# Substitutions in a minibinder against a Brix domain-containing protein

The target is a Brix domain-containing protein from Candidatus Hydrothermarchaeota archaeon.

Target sequence: MIVTTSRKPSQRTRSFCKRFARYIGAEYITRGKLSMKEILDMNSRIIYVTEFKGNPGRITIFDKGKEVLKINIKGVSLEYDKRKGYNRNRR

Starting binder sequence: ELVEVDIEFDPYGRIVFVPTFTSPDGERRTERRRFATRPRTADQRIRRLFEVIAELIRRLEAQ

Backbone model:
Amino acid sequence: MIVTTSRKPSQRTRSFCKRFARYIGAEYITRGKLSMKEILDMNSRIIYVTEFKGNPGRITIFDKGKEVLKINIKGVSLEYDKRKGYNRNRR
Amino acid sequence: ELVEVDIEFDPYGRIVFVPTFTSPDGERRTERRRFATRPRTADQRIRRLFEVIAELIRRLEAQ
């Protein structure tokens, strides 16, 4: 199972996806210049994250190359990275 | 069956879960469920969101 993003993801989206991948034990794949066909061929289950106004806005789950679920995230603030990056660790 | 989910936050920061199901007839049905727990921090909010998404993924595997 892999987690990836739309192209040119924001820092918020990348951070969200890396954390989620670690949470569920999936592999985070940097989108880069990969096509959707290439991504769908990498694994039987793809967790695909697209953005809305620089935040994760939709998570589309593909199973064996077919979309099986669409999750829309509405009205959420994911600003914790701003504060976390400010005083993330004093070490 | 389950085809789409809207995840919203109410004014108190609680997650509102709005799944949409499609029957073989093409009929669409929605439900609206609110989680009682109020996240106190941004990290707790993200963790709750992760828990909801992970549960949806597990439900797909049960189909």
């Amino acid at each position: 199972m892999i987690v990836t993003t739309s192209r040119k993801p924001s820092q918020r989206t990348r951070s969200f996806c890396k954390r989620f991948a670690r949470y569920i034990g999936a592999e985070y794949i940097t989108r880069g210049k990969l096509s959707m066909k290439e991504i769908l061929d990498m694994n039987s289950r793809i967790i695909y994250v697209t953005e809305f106004k620089g935040n994760p806005g939709r998570i589309t789950i593909f199973d064996k190359g077919k979309e099986v679920l669409k999750i829309n995230i509405k009205g959420v603030s994911l600003e914790y990275d701003k504060r976390k990056g400010y005083n993330r660790n004093r070490r | 069956e389950l085809v789409e989910v809207d995840i919203e936050f109410d004014p108190y920061g609680r997650i509102v879960f709005v799944p949409t199901f499609t029957s073989p007839d093409g009929e669409r049905r929605t439900e609206r469920r609110r989680f009682a727990t109020r996240p106190r921090t941004a990290d707790q909010r993200i963790r709750r969101l992760f828990e909801v998404i992970a549960e949806l993924i597990r439900r797909l595997e049960a189909q």

Every structure here is predicted, and every binding outcome is inferred from those structures rather than measured.

## Mutant 1

The substitution is V to T at position 3, in the binder's first strand, where valine makes a backbone hydrogen bond with target K70. Predicted binding improves, and this becomes the best design so far.

T3 keeps the bond, while binder F9 gains a backbone bond with target K74 and binder L56 meets target L69. Threonine is more polar than valine but also suits a strand, so it may help the paired strands settle together.

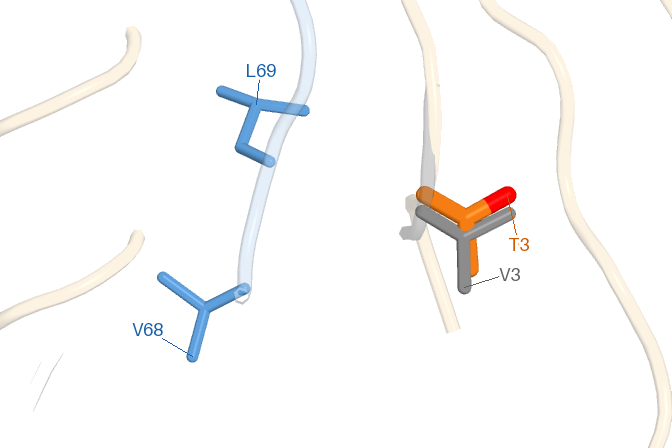
V to T at position 3, with the old side chain gray, the new one orange, and target V68 and L69 blue. Dashes in these pictures mark polar contacts in a single prediction; some don't hold up in repeat predictions, and the text doesn't count them.

## Mutant 2

The binder's helix receives E to V at position 51 and I to R at position 57. E51 grazes target Y23, while I57 rests against target F20, I47 and I61. Judged against the best design so far, the modelled hold is looser, and neither substitution is kept.

V51 still only grazes Y23. R57 leaves the hydrophobic patch for target M1 and lies near the positive target R45, suggesting both lost packing and repulsion.

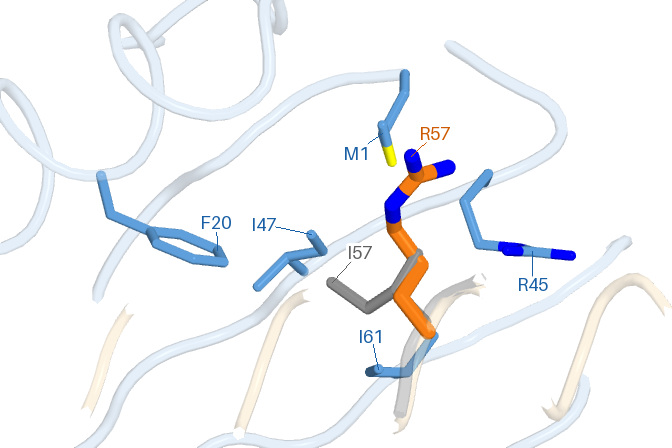
I to R at position 57, with target M1, F20, R45, I47 and I61.

## Mutant 3

This mutant combines I to L at position 15, I to R at position 46, L to I at position 49 and E to D at position 61. I15 has no lasting target contact. In the helix, I46 touches target F16, L49 touches target I73, and E61 forms a salt bridge with target R45. Predicted affinity improves, and all four are carried forward.

R46 lies against target F16 and R19, despite sharing the latter's charge, and binder D43 loses its salt bridge to R19. I49 reaches both F16 and I73, D61 keeps the bridge to R45, and L15 stays off the interface. Broader packing may outweigh the electrostatic cost, but no single substitution can be credited.

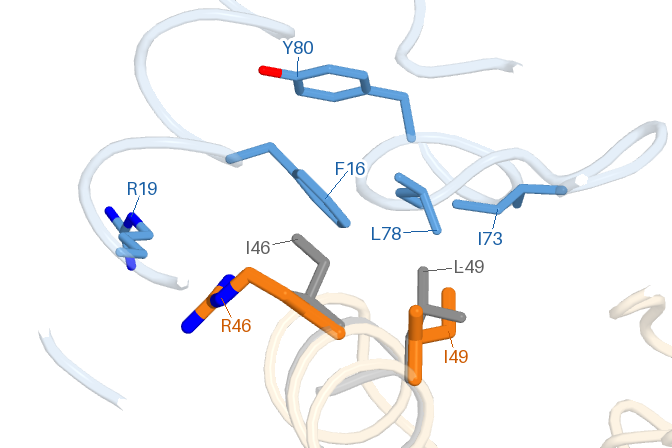
I to R at position 46 and L to I at position 49, with target F16, R19 and I73.

## Mutant 4

The substitutions are V to A at position 5 and I to L at position 57. V5 pairs its backbone with target K70 and N72, and I57 touches target I61. Adding the pair should make binding tighter, so both are kept.

A5 and L57 make the same contacts as their predecessors, while binder I49, L56 and L60 each lose some packing. The contacts do not explain the gain.

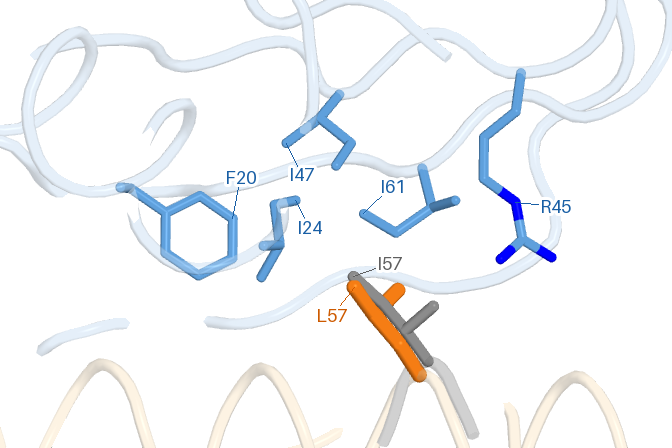
I to L at position 57, with target F20, I24, I47 and I61.

## Mutant 5

Here L to Y at position 2 and A to V at position 5 join I to F at position 53 and D to K at position 61. L2 touches target L69, A5 pairs with the target strand, I53 sits against target F20, I59 and I71, and D61 bridges to target R45. The interface is predicted to become much weaker, and the set is discarded.

Y2 only brushes the target, and V5 keeps the pairing. F53 additionally reaches target I47 and I61, while binder I49 moves from target F16 to I73. K61 loses the salt bridge. Crowding by the ring and the reversed charge are both plausible causes.

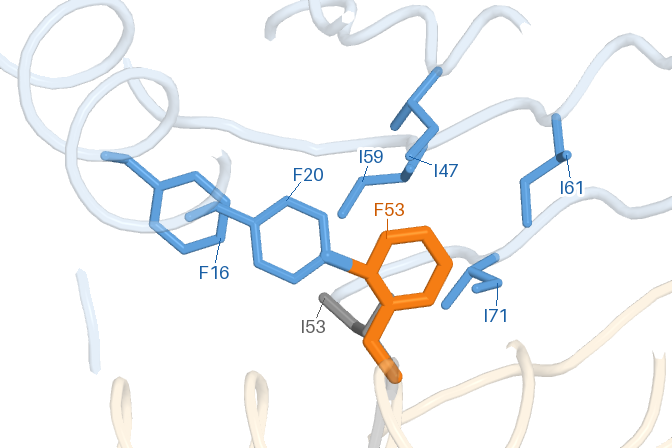
I to F at position 53, with target F16, F20, I47, I59, I61 and I71.

## Mutant 6

This mutant carries T to V at position 3, A to V at position 5, L to A at position 15 and D to E at position 61. T3 and A5 bond to the target's backbone, L15 is off the interface, and D61 pairs with target R45. In the prediction, it falls far behind the best design so far and is dropped.

The backbone bonds and salt bridge survive, and the helix even gains contacts with target D81, so the contacts leave the decline unexplained. Three substitutions undo parts of earlier improvements, and the small A15 may support the binder's own fold less well.

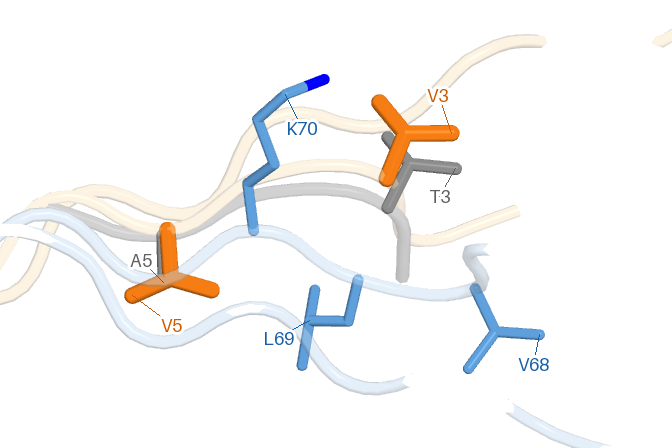
A to V at position 5 and T to V at position 3, with target V68, L69 and K70.

## Mutant 7

The helix takes R to Q at position 45, R to N at position 47 and D to N at position 61. Binder R45 has no regular target partner, R47 touches target Y23, and D61 bridges to the target's own R45. Predicted binding is essentially unchanged, and the substitutions are not adopted.

Q45 meets target V76 and L78, N47 loses contact, and N61 holds target R45 through a hydrogen bond. Gains and losses may cancel, and a neutral polar residue at 61 appears tolerable in this combination.

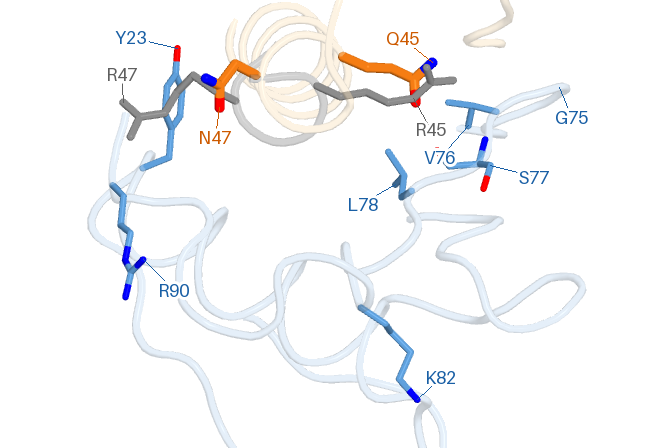
R to Q at position 45 and R to N at position 47, with target Y23, V76 and L78.

## Mutant 8

The substitution is T to R at position 30, a third-strand site with no persistent target contact. The modelled hold is neither firmer nor looser, so T30 stays. Arginine finds no partner either, which probably explains the lack of effect.

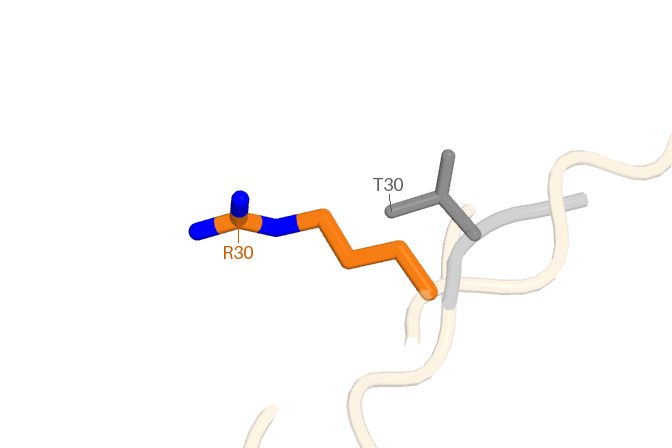
T to R at position 30, with no target residue near enough to draw.

## Mutant 9

The substitutions are F to Y at position 17, R to Y at position 33 and R to Q at position 48, in the second strand, third strand and helix respectively. None of the old residues consistently touches the target. Predicted affinity rises, making this the best design so far.

The binder shifts on the target, and Y33 settles against target Y86, while Y17 and Q48 remain off the interface. The aromatic contact may anchor a target loop, although its effect cannot be separated from those of the other two substitutions.

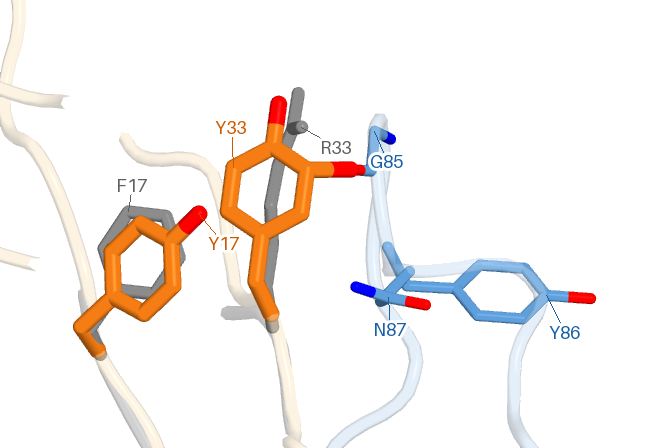
R to Y at position 33 and F to Y at position 17, with target G85, Y86 and N87 and the old binder laid onto the new pose.

## Mutant 10

This mutant combines I to K at position 7, R to Y at position 34 and R to M at position 46. I7 packs against target I71 and I73 and makes backbone bonds with target N72 and K74. R34 grazes target R90, and R46 lies against target R19. These substitutions should make binding far weaker, and none is kept.

The binder moves, K7 and Y34 have no stable contact, and binder positions 2 to 4 also lose interactions. M46 touches target F16 and R19, and binder D43 regains its salt bridge. Most likely, a charge facing two isoleucines unseats the first strand.

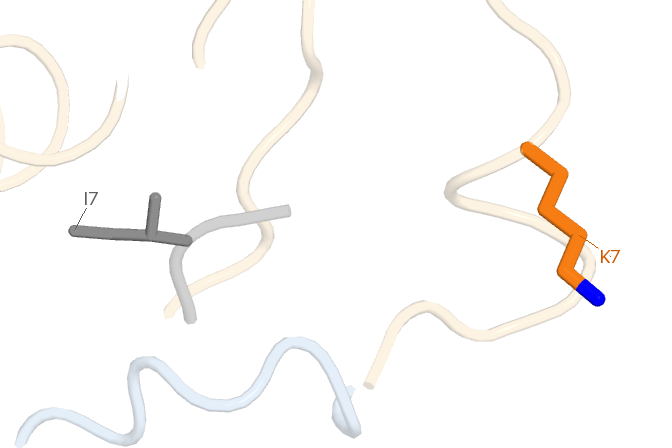
I to K at position 7, with the old binder laid onto the new pose and no target residue near enough to draw.

## Mutant 11

The substitutions are R to Y at position 32 and A to K at position 36. R32 skims target K82, K84, Y86 and N87, while A36 touches target N89. The interface is expected to become neither stronger nor weaker, and the pair is left out.

Y32 meets target Y80 and G85 and forms a backbone bond with Y86, but K36 only brushes target R91. One loop contact seems to be traded for another.

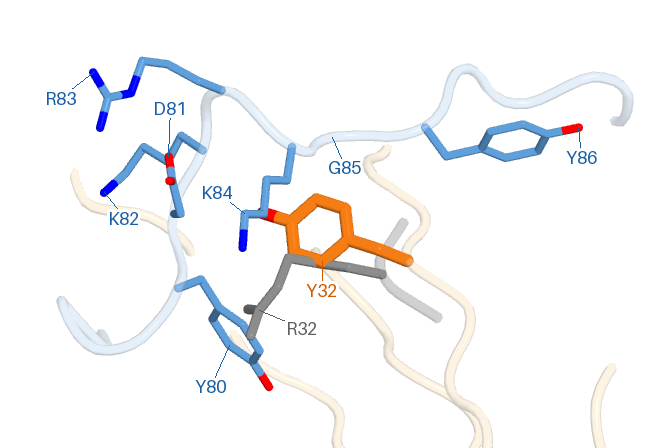
R to Y at position 32, with target residues Y80 through Y86.

## Mutant 12

Here E to N at position 8 and R to Y at position 32 accompany I to D at position 53 and L to M at position 60. E8 hydrogen-bonds to target S77, and R32 skims the target loop. I53 contacts target F20, I59 and I71, and L60 contacts target V68 and L69. The mutant is predicted to underperform the best design so far by a wide margin and is discarded.

No reliable pose emerges, so new contacts cannot be assigned. D53 is the likeliest cause, because burying a charge among hydrophobic residues is costly, but it is not tested alone.

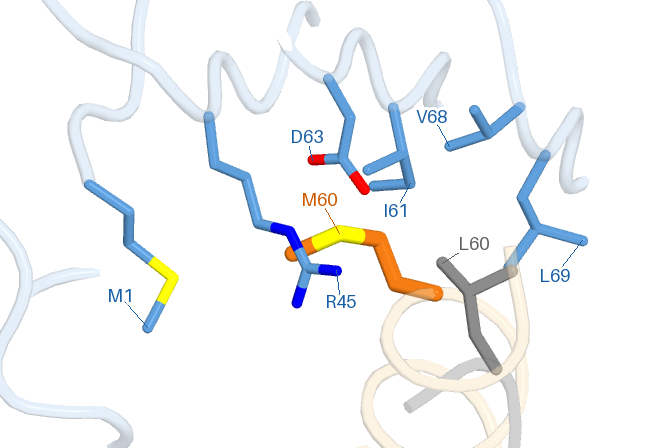
L to M at position 60, with target I61, V68 and L69 and the mutant laid onto the earlier design's pose.

## Mutant 13

The substitutions are E to V at position 4, F to L at position 9, F to Q at position 50 and L to Q at position 60. E4 touches target K70 and hydrogen-bonds to target N72. F9 touches target V76 and pairs with the backbone of target G75 and S77. F50 lies among target F16, R19, F20 and Y23, and L60 against target V68 and L69. Predicted binding is reduced, and the set is dropped.

In a shifted pose, V4 and L9 lack those hydrogen bonds. Q50 bonds to the backbone of F16 but loses R19, and Q60 loses L69. Poorer strand pairing and polar groups on hydrophobic surfaces may both contribute.

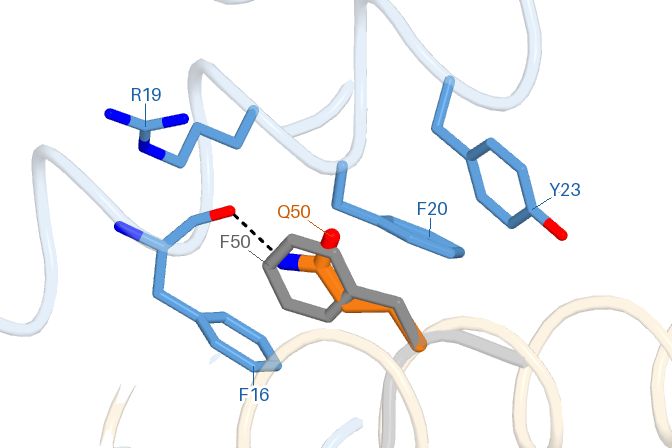
F to Q at position 50, with target F16, R19, F20 and Y23 and the old binder laid onto the new pose.

## Mutant 14

This mutant pairs Y to D at position 12 with I to L at position 53. Y12 grazes target Y80, and I53 contacts target F20, I59 and I71. The computed hold is about as firm as before, so the best design so far stands.

D12 has no lasting contact, while L53 keeps isoleucine's partners and adds target F16. Binder E4 loses its hydrogen bond. Position 53 appears to accept another aliphatic side chain of the same size.

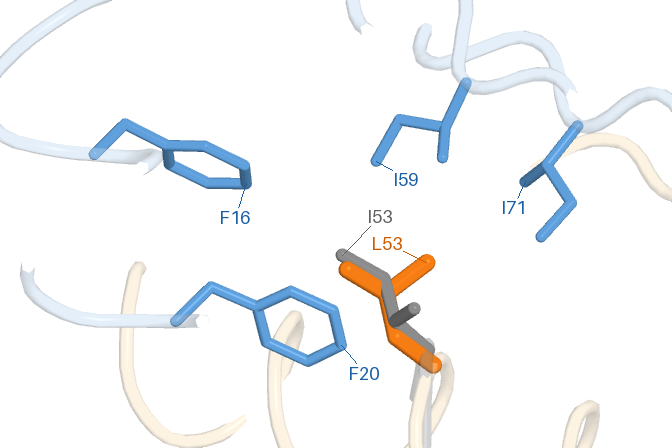
I to L at position 53, with target F16, F20, I59 and I71.

## Mutant 15

The substitutions are E to K at position 4, F to W at position 9 and A to N at position 36. E4 bonds to target N72, F9 lies along target G75 to S77, and A36 touches target N89. Predicted affinity shows no real departure from the best design so far, and none is retained.

K4 only skims the target, and N36 loses contact. W9 gives up the backbone bonds but spreads over target I73, K74 and V76, so its larger ring may offset the losses.

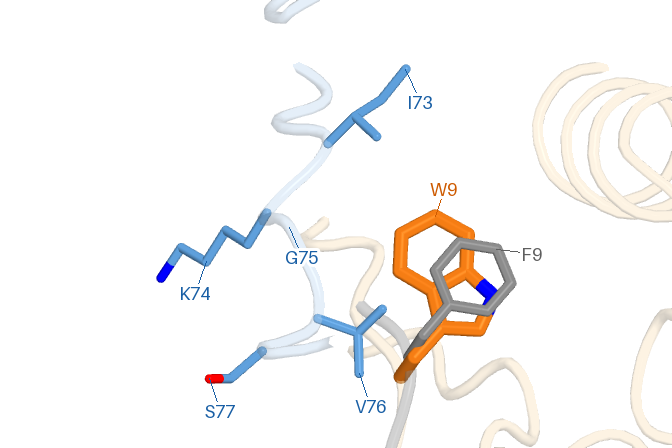
F to W at position 9, with target residues I73 through S77.

## Mutant 16

The first strand takes E to Q at position 4 and D to L at position 6. Both old residues hydrogen-bond to target N72, and D6 also forms a salt bridge with target K74. The pair should make binding no different and is not carried forward.

Those polar interactions disappear, but L6 rests on N72 and K74, and binder A5 meets target I71. The bonds may be worth little, or the new packing may replace them.

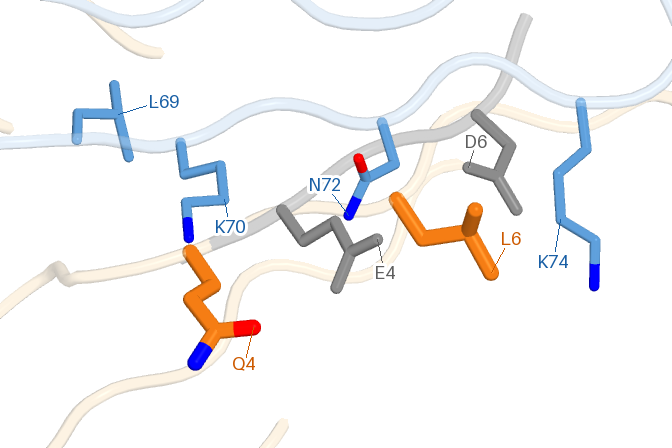
D to L at position 6 and E to Q at position 4, with target L69, K70, N72 and K74.

## Mutant 17

This mutant carries T to S at position 3, E to P at position 4, L to Q at position 56 and L to I at position 57. T3 and E4 bond to target K70 and N72 respectively, while L56 and L57 touch target I71 and I61. The interface is predicted to become far weaker, and the set is rejected.

The binder shifts, and both hydrogen bonds vanish. Q56 and I57 remain in contact, but binder L60 loses target L69. Proline fits poorly in a strand and probably disturbs the pairing, though the polar Q56 may add to the cost.

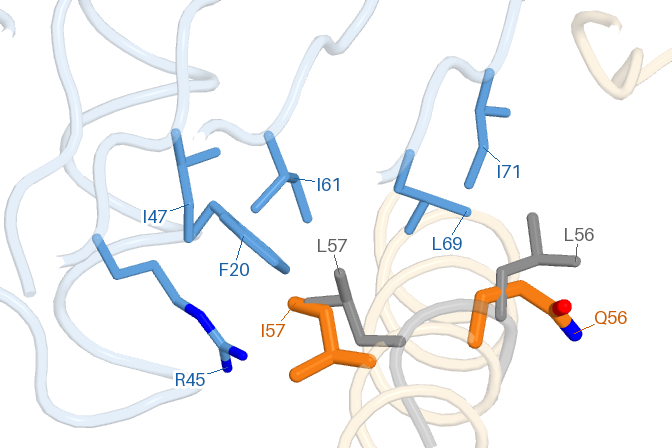
L to I at position 57 and L to Q at position 56, with target I61, L69 and I71 and the old binder laid onto the new pose.

## What the target wants from a binder

The best design overall is mutant 9, which also carries the substitutions of mutants 1, 3 and 4. It is predicted to bind far better than the start, with a confidently modelled interface.

Final binder sequence: ELTEADIEFDPYGRLVYVPTFTSPDGERRTERYRFATRPRTADQRRRQIFEVIAELLRRLDAQ

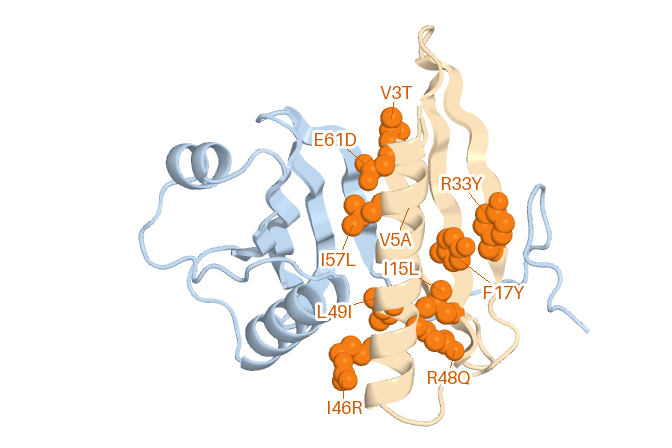
The final complex, with the target pale blue, the binder pale orange and side chains that differ from the start as orange spheres.

The predictions favor a binder strand whose positions 3, 5, 7 and 9 pair with the target backbone from K70 to S77. Threonine is preferred to valine at 3, the best design has a small alanine at 5, and hydrophobic I7 and an aromatic residue at 9 supply packing. The acidic side chains at 4 and 6 appear replaceable.

They also favor a helix that covers the target's hydrophobic surface, with phenylalanine at 50 and isoleucine or leucine at 49, 53, 56, 57 and 60. At the edges, aspartate or perhaps asparagine at 61 suits target R45, and tyrosine at 33 may help by meeting target Y86.

The predictions disfavor mutants with a charge at 7, 53 or 57, proline at 4, phenylalanine at 53, lysine at 61, alanine at 15, or glutamine at 50, 56 or 60. Each of these appears only alongside other substitutions, so its individual cost remains an inference.